# Fitting a minibinder to a HepT-like protein

A methionine sits on a helix of our target, surrounded by the binder's aromatic rings, with a binder glutamine hydrogen-bonded to its backbone. The target is a HepT-like domain-containing protein from Alphaproteobacteria, and its partner is a 63-residue minibinder. Every structure and binding outcome here is a computed prediction, not a laboratory measurement.

Target sequence: MTDARWLEVWDDAERAARHFRNAATLFDEGGFDRPGMDGYRSEMALMHAMQSGHTLLESCLLRILKIFDEEKPAGDSWHADLLARARKTVGARAAILDPEAFKHADETRRFRTVATRSYDDFQLAGAERAIGSARWLAEVFEDLIRDYQARVDPPSDDLDR

Starting binder: PDEFLRLLGMPDVPPDDDDDTELGFLRGQFEFFKKRFREDGYSDEEFAAWFEANGPEFRSFLQ

Predicted starting complex, target first:
Amino acid sequence: MTDARWLEVWDDAERAARHFRNAATLFDEGGFDRPGMDGYRSEMALMHAMQSGHTLLESCLLRILKIFDEEKPAGDSWHADLLARARKTVGARAAILDPEAFKHADETRRFRTVATRSYDDFQLAGAERAIGSARWLAEVFEDLIRDYQARVDPPSDDLDR
Amino acid sequence: PDEFLRLLGMPDVPPDDDDDTELGFLRGQFEFFKKRFREDGYSDEEFAAWFEANGPEFRSFLQ
């Protein structure tokens, strides 16, 4: 039986991947140039899917830090600090993100920052890099987390089959 | 009473959240699109009706 705290980690990872997949689907469907209010709905849905995917990715990482009794990052740069720490081994907590995963997570973080703090600067043409990272994370992030748990907290011999 | 929360259907939430939360992000989108609607010639009433009509979907973003 898997530890309940890891079930919550996996739930966050699955939901992050789902939102990132939804973001890629919304981007591919387009509709951003439709007249009237329909284009706005498409933009808002895309911005939300990207933001929620990244927020759940961060939640997933924060739950892992908590499992290892590692204090959460704080301050104005905590989003970037979280990813930087997740890339490194810190005490007994092995690195969670390899360099490729860090790159993609940092790209979705940057999209979130623009979408949250600089709405007037938001441009759909600039979203392609972030959407590429969302596709990668949608395909890879869940397995990355499962493999990580297997390395640091292997399953018990008494698992029910 | 907070217009954003009322139109979202969450008037009992005490939302002094910063912009680093799901609710804060959605509030930022609300303000951004309200401005965009004005620039495109829509009234504030038209924007509010649009936002409220999509309220259930927008609330699902917080889950």

That methionine is Met44, and the binder meets it with its second and third helices. Each mutant is compared with the parent sequence, meaning the best design so far, and only a predicted improvement is carried forward.

## 1. Leu26 to Phe

Leu26, in the binder's second helix, grazes target Met44. Honestly, this mutant looks like a step backward in predicted binding. It has no reliable bound structure, so crowding by the larger ring is only a guess.

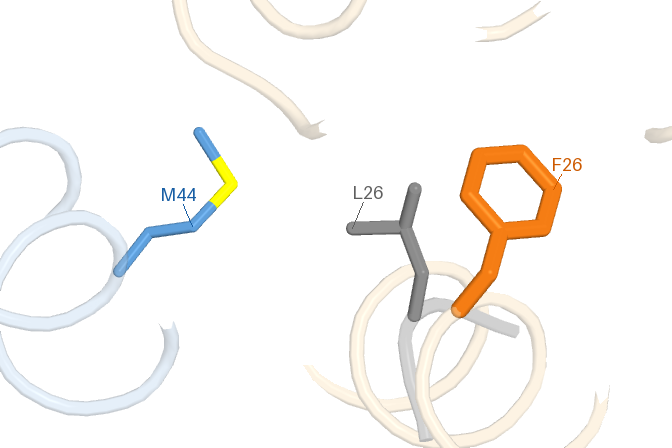
Leu26 to Phe beside target Met44, with the old side chain gray, the new one orange and the target blue. Here and below, any dashes link polar atoms that lie close in one sampled model; the text follows the consensus of the predictions, so the two can differ.

## 2. Gln29 to Leu and Phe37 to Trp

In the same helix, Gln29 rests on target Met44 and hydrogen-bonds to its backbone, while Phe37 lies against target Met37 and Tyr40. If these substitutions were made, binding would probably be compromised. No dependable complex emerges. Leucine cannot make glutamine's side-chain hydrogen bond, but either change could be responsible.

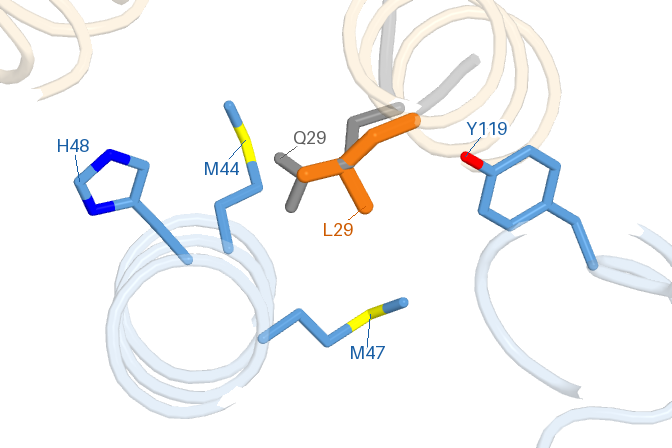
Gln29 to Leu with target Met44, Met47, His48 and Tyr119.

## 3. Thr21 to Tyr

Thr21 lies in a binder loop and has no consistent contact with the target. One would expect this mutant to bind more weakly than the parent sequence. Its placement is uncertain, and the contacts don't explain the loss.

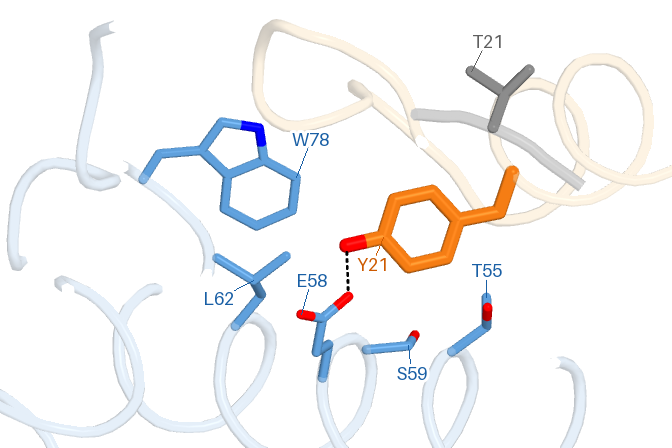
Thr21 to Tyr with target Thr55, Glu58, Ser59, Leu62 and Trp78.

## 4. Phe32 to Leu

Phe32, in the second helix, leans on target Tyr119. If this mutant is tested, it should come out level with the parent sequence, which stays. Leu32 only brushes target Met47, suggesting that the ring's contact is dispensable.

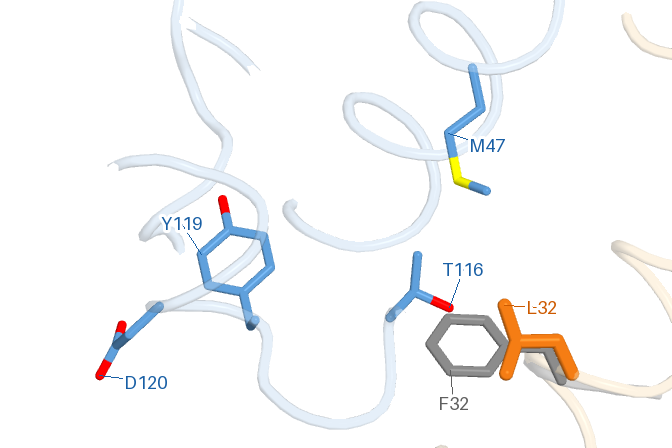
Phe32 to Leu with target Met47, Thr116, Tyr119 and Asp120.

## 5. Glu22 to Pro and Gly28 to Leu

Glu22, at the start of the second helix, hydrogen-bonds to target Ser52, and Gly28 just reaches target Tyr119. Predicted affinity after these substitutions: greatly improved. Both enter the parent sequence.

Pro22 sits against target Thr55 and makes a backbone hydrogen bond with His48, while Leu28 covers target Thr116 and Tyr119. Hydrogen bonds also appear from binder Asp20 to target His79 and from binder Gln29 to target Tyr119. Proline often suits a helix's first turn, and leucine offers more helix stability and nonpolar surface than glycine, so either could contribute.

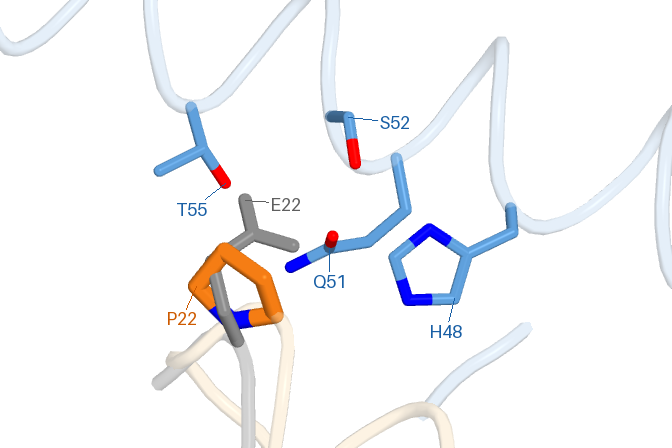
Glu22 to Pro with target His48, Gln51, Ser52 and Thr55.

## 6. Leu28 to Val and Leu62 to Pro

Leu28 covers target Thr116 and Tyr119, and Leu62, in the third helix, skims target Arg15 and His48. So here's the deal with this mutant: it is predicted to bind far worse. There is no trustworthy structure to inspect, but both valine and proline are less comfortable within a helix than leucine, so the fold may suffer.

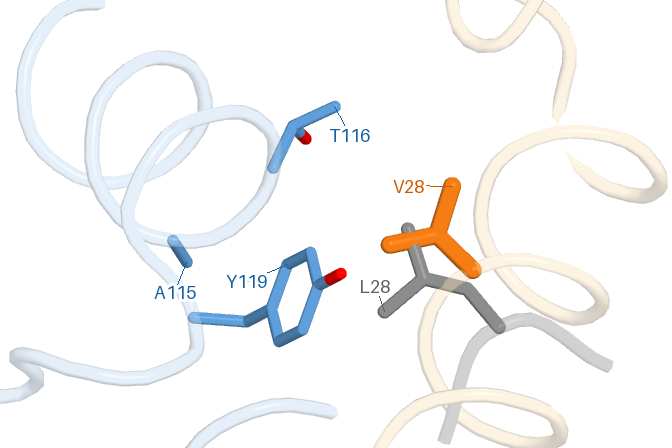
Leu28 to Val with target Ala115, Thr116 and Tyr119.

## 7. Trp50 to Tyr

Trp50, in the third helix, spans target Met37, Arg41 and Met44. Honestly, the prediction looks like a big step backward. Tyr50 keeps only Met37, although binder Asn54 gains a hydrogen bond to target Arg41. The smaller ring probably cannot cover the patch that tryptophan does.

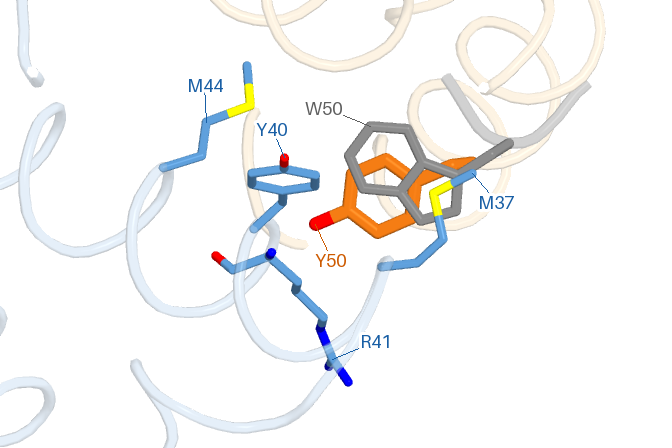
Trp50 to Tyr with target Met37, Tyr40, Arg41 and Met44.

## 8. Asp19 to Tyr and Phe61 to Ile

Loop residue Asp19 lightly touches target Gln51, Arg112 and Thr116, while Phe61, in the third helix, rests on target Ala45 and His48. With both substitutions, binding would probably be weakened. Tyr19 makes only glancing contacts, and Ile61 keeps His48 but loses Ala45. That lost packing is a plausible cause, though the two changes aren't separated.

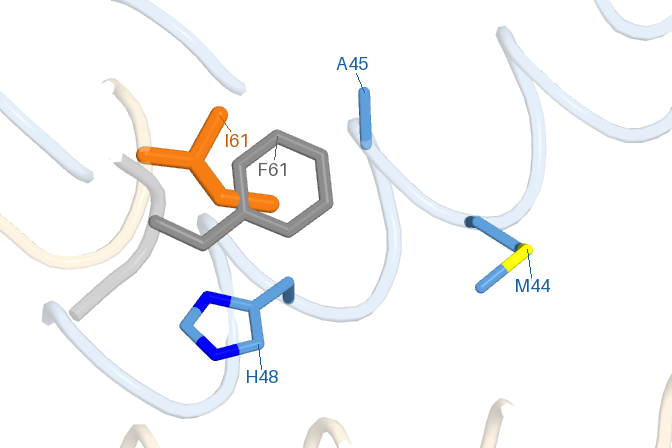
Phe61 to Ile with target Met44, Ala45 and His48.

## 9. Glu57 to Thr

Glu57, in the third helix, forms a salt bridge with target Arg41. One would expect this mutant to bind about as tightly as the parent sequence, so it isn't kept. Thr57 makes no lasting contact, but binder Asn54 picks up a hydrogen bond to the arginine, which may compensate.

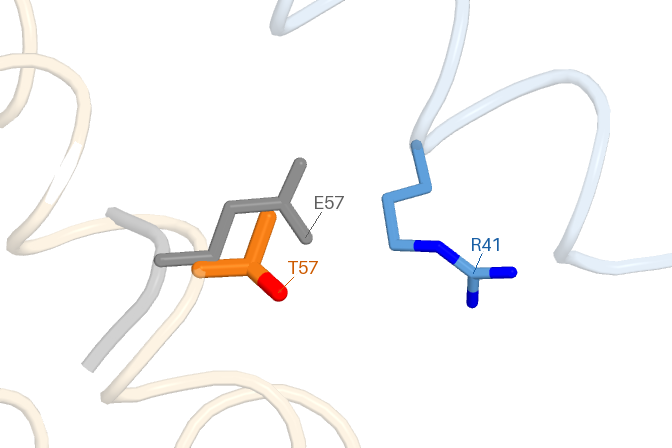
Glu57 to Thr with target Arg41.

## 10. Phe37 to Ala

Binder Phe37 lies against target Met37 and Tyr40. If this mutant is tested, it should come out ahead, and it becomes the parent sequence.

Ala37 still touches target Tyr40, and both it and binder Arg36 make backbone hydrogen bonds to that tyrosine. Binder Trp50 reaches Tyr40 too, and binder Tyr42 meets target Gly36. Removing the bulky ring probably lets the helix settle closer.

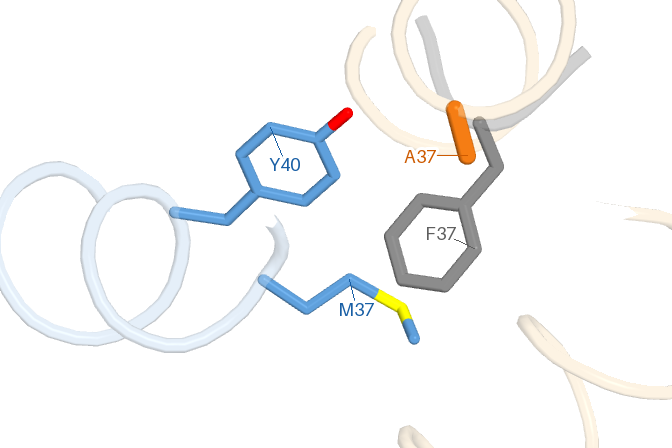
Phe37 to Ala with target Met37 and Tyr40.

## 11. Ala37 to Thr and Trp50 to Leu

Ala37 holds target Tyr40 through packing and a backbone hydrogen bond, and Trp50 now covers target Met37, Tyr40 and Arg41. Predicted affinity after these substitutions: sharply reduced.

Thr37 touches target Met37 and Tyr40 without the hydrogen bond, and Leu50 reaches only Met37. Farther off, binder Phe25 and Leu28 lose target Tyr119. The shrunken contact at position 50 echoes mutant 7, though threonine may share the blame.

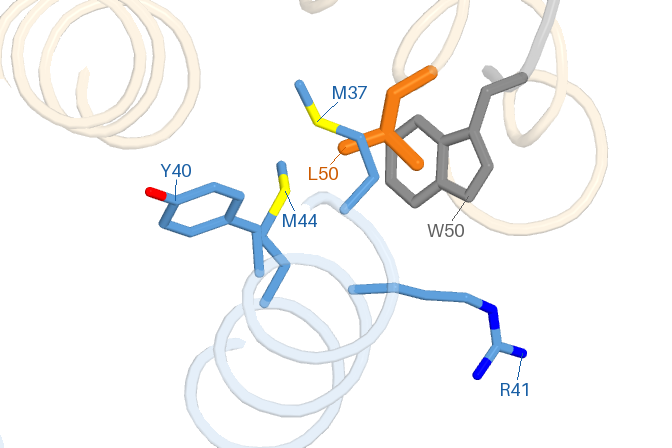
Trp50 to Leu with target Met37, Tyr40, Arg41 and Met44.

## 12. Phe47 to Tyr

Phe47, in the third helix, grazes target Met37. So here's the deal: predicted binding is about the same, and the parent sequence stands. Tyr47 makes the same faint contact, so its hydroxyl seems to add little.

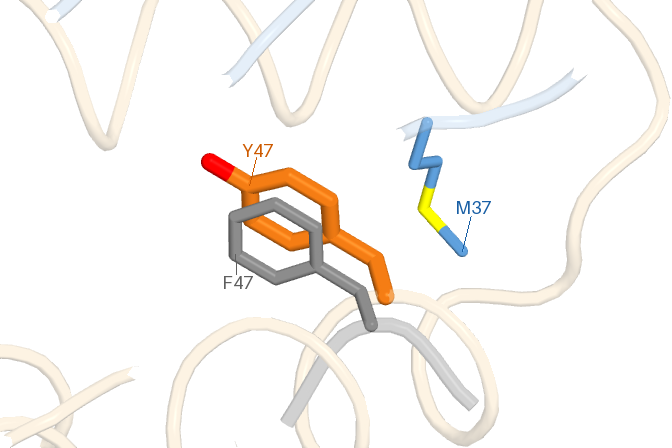
Phe47 to Tyr with target Met37.

## 13. Phe25 to Tyr and Trp50 to Val

Phe25, in the second helix, nestles among target Met47, His48, Gln51, Ala115 and Tyr119. Trp50 covers target Met37, Tyr40 and Arg41. Honestly, this looks like a major setback in predicted binding, and no convincing complex forms. Burying a hydroxyl could be costly, but losing tryptophan might be enough by itself.

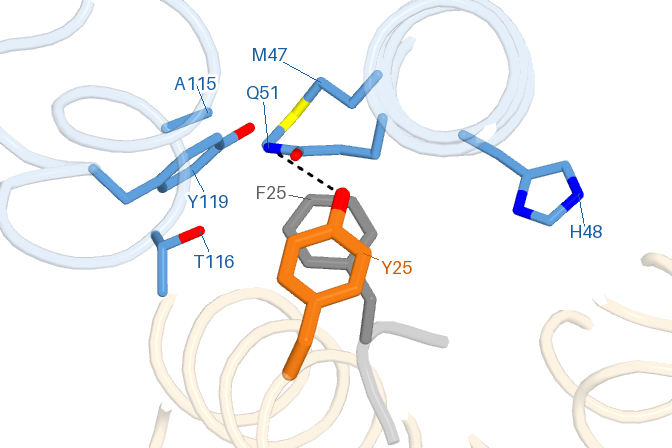
Phe25 to Tyr with target Met47, His48, Gln51, Ala115, Thr116 and Tyr119.

## 14. Asp20 to Leu and Trp50 to Tyr

Loop residue Asp20 forms a salt bridge with target Arg112, while Trp50 lies across target Met37, Tyr40 and Arg41. If these substitutions were made, binding would probably be badly compromised. The binder can't be placed with confidence. Tyr50 alone is very damaging in mutant 7, so this says little about the salt bridge's worth.

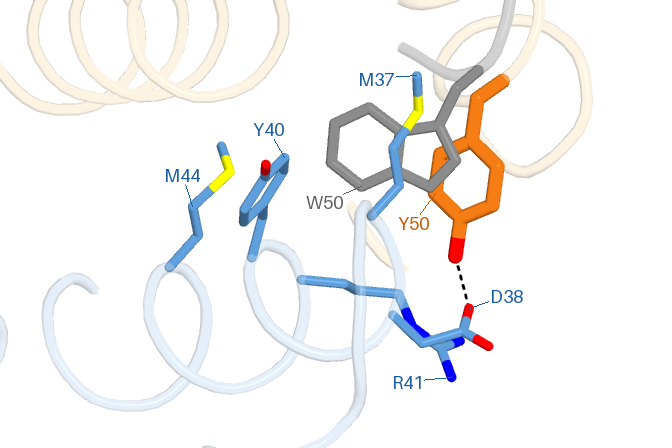
Trp50 to Tyr with target Met37, Asp38, Tyr40, Arg41 and Met44.

## 15. Phe61 to Trp

Phe61 now rests on target Met44, Ala45 and His48. One would expect this mutant to bind more tightly, and Trp61 joins the parent sequence.

Tryptophan touches the same residues, perhaps covering them more fully. Binder Gln29 gains contact with target His48, and binder Gln63 makes a backbone hydrogen bond to target Arg18, although binder Leu28 slips off target Thr116 and Tyr119.

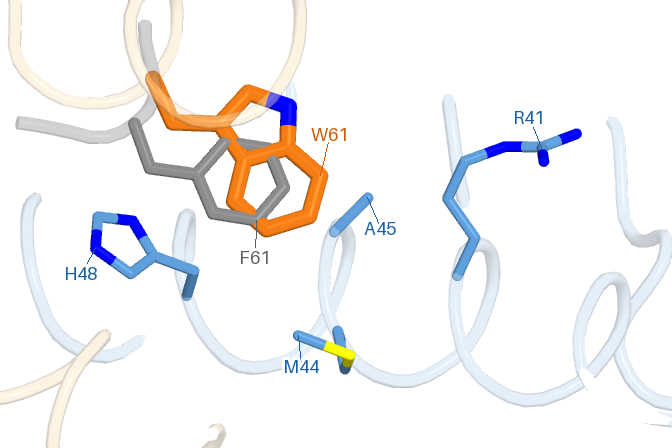
Phe61 to Trp with target Arg41, Met44, Ala45 and His48.

## 16. Asp19 to Pro and Phe33 to Tyr

Asp19 has no stable contact at this point. Phe33, in the second helix, meets target Tyr40, Glu43, Met44 and Tyr119. If this mutant is tested, it should come out ahead of the parent sequence, so both substitutions are kept.

Pro19 touches target Thr116 and makes a backbone hydrogen bond to Gln51, while binder Asp20 gains hydrogen bonds to target Gln51 and His79. Tyr33 keeps most of the ring's packing and hydrogen-bonds to target Glu43 and Tyr119. A stiffer loop, the new hydroxyl or both could explain the gain.

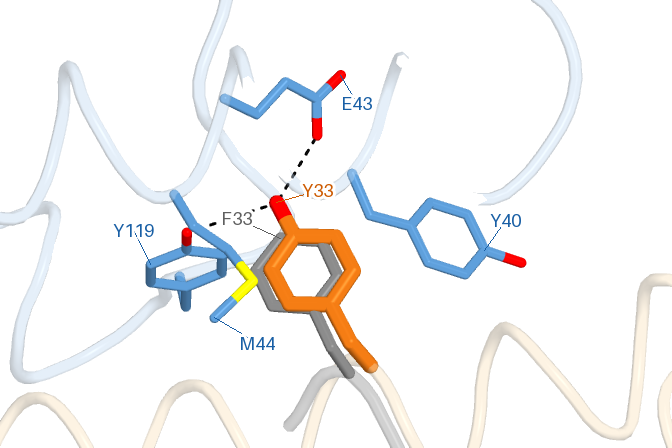
Phe33 to Tyr with target Tyr40, Glu43, Met44 and Tyr119.

## 17. Phe32 to Ile and Tyr33 to Leu

Phe32 leans on target Tyr119 and Asp120. Tyr33 contacts target Tyr40 and Met44 and hydrogen-bonds to Glu43 and Tyr119. Predicted affinity after these substitutions: essentially unchanged, so the parent sequence stays.

Ile32 keeps Tyr119, and Leu33 keeps Tyr40 and Met44. The hydrogen bonds disappear, but binder Arg36 gains a salt bridge with target Asp120. Either that compensates, or nonpolar packing does most of the work here.

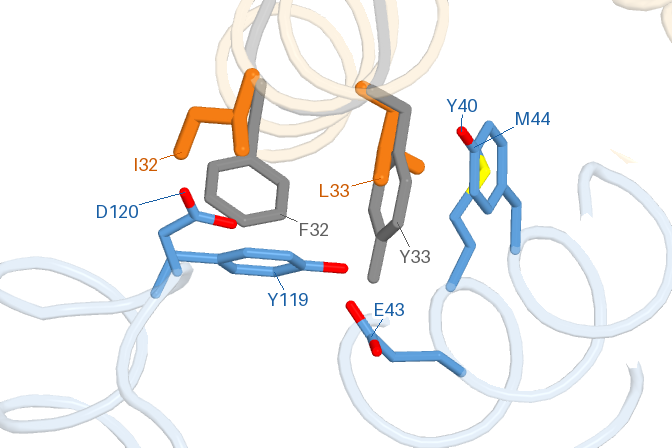
Tyr33 to Leu and Phe32 to Ile with target Tyr40, Glu43, Met44, Tyr119 and Asp120.

## What this target wants

The best design is mutant 16, predicted to bind far better than the starting binder. It carries Asp19 to Pro, Glu22 to Pro, Gly28 to Leu, Phe33 to Tyr, Phe37 to Ala and Phe61 to Trp.

Final binder: PDEFLRLLGMPDVPPDDDPDTPLGFLRLQFEFYKKRAREDGYSDEEFAAWFEANGPEFRSWLQ

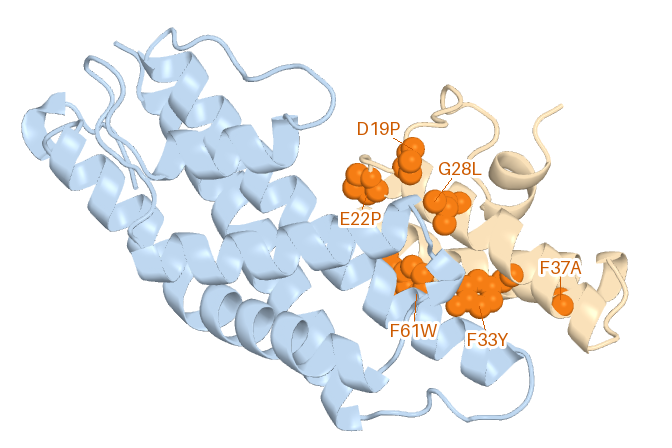
The final complex, with the target pale blue, the binder pale orange and the side chains that differ from the start as orange spheres.

The predictions favor broad aromatic side chains around target Met44, with tryptophan at binder positions 50 and 61. At position 37 they favor alanine, whose small size appears to let the backbone reach target Tyr40. Each of these preferences is supported by a single substitution.

Binder Phe25 and Gln29 occupy the middle of the modelled interface, and Asp20 pairs with target Arg112. They look worth keeping, though none is changed alone. Pro22 with Leu28, and Pro19 with Tyr33, are favored as pairs. There is more freedom at positions 32 and 33, which tolerate sizable aliphatic side chains, and at 47 and 57.

Above all, the predictions argue against shrinking Trp50. They also disfavor tyrosine at position 21 and phenylalanine at 26, and suggest avoiding the combination of poor helix formers at 28 and 62.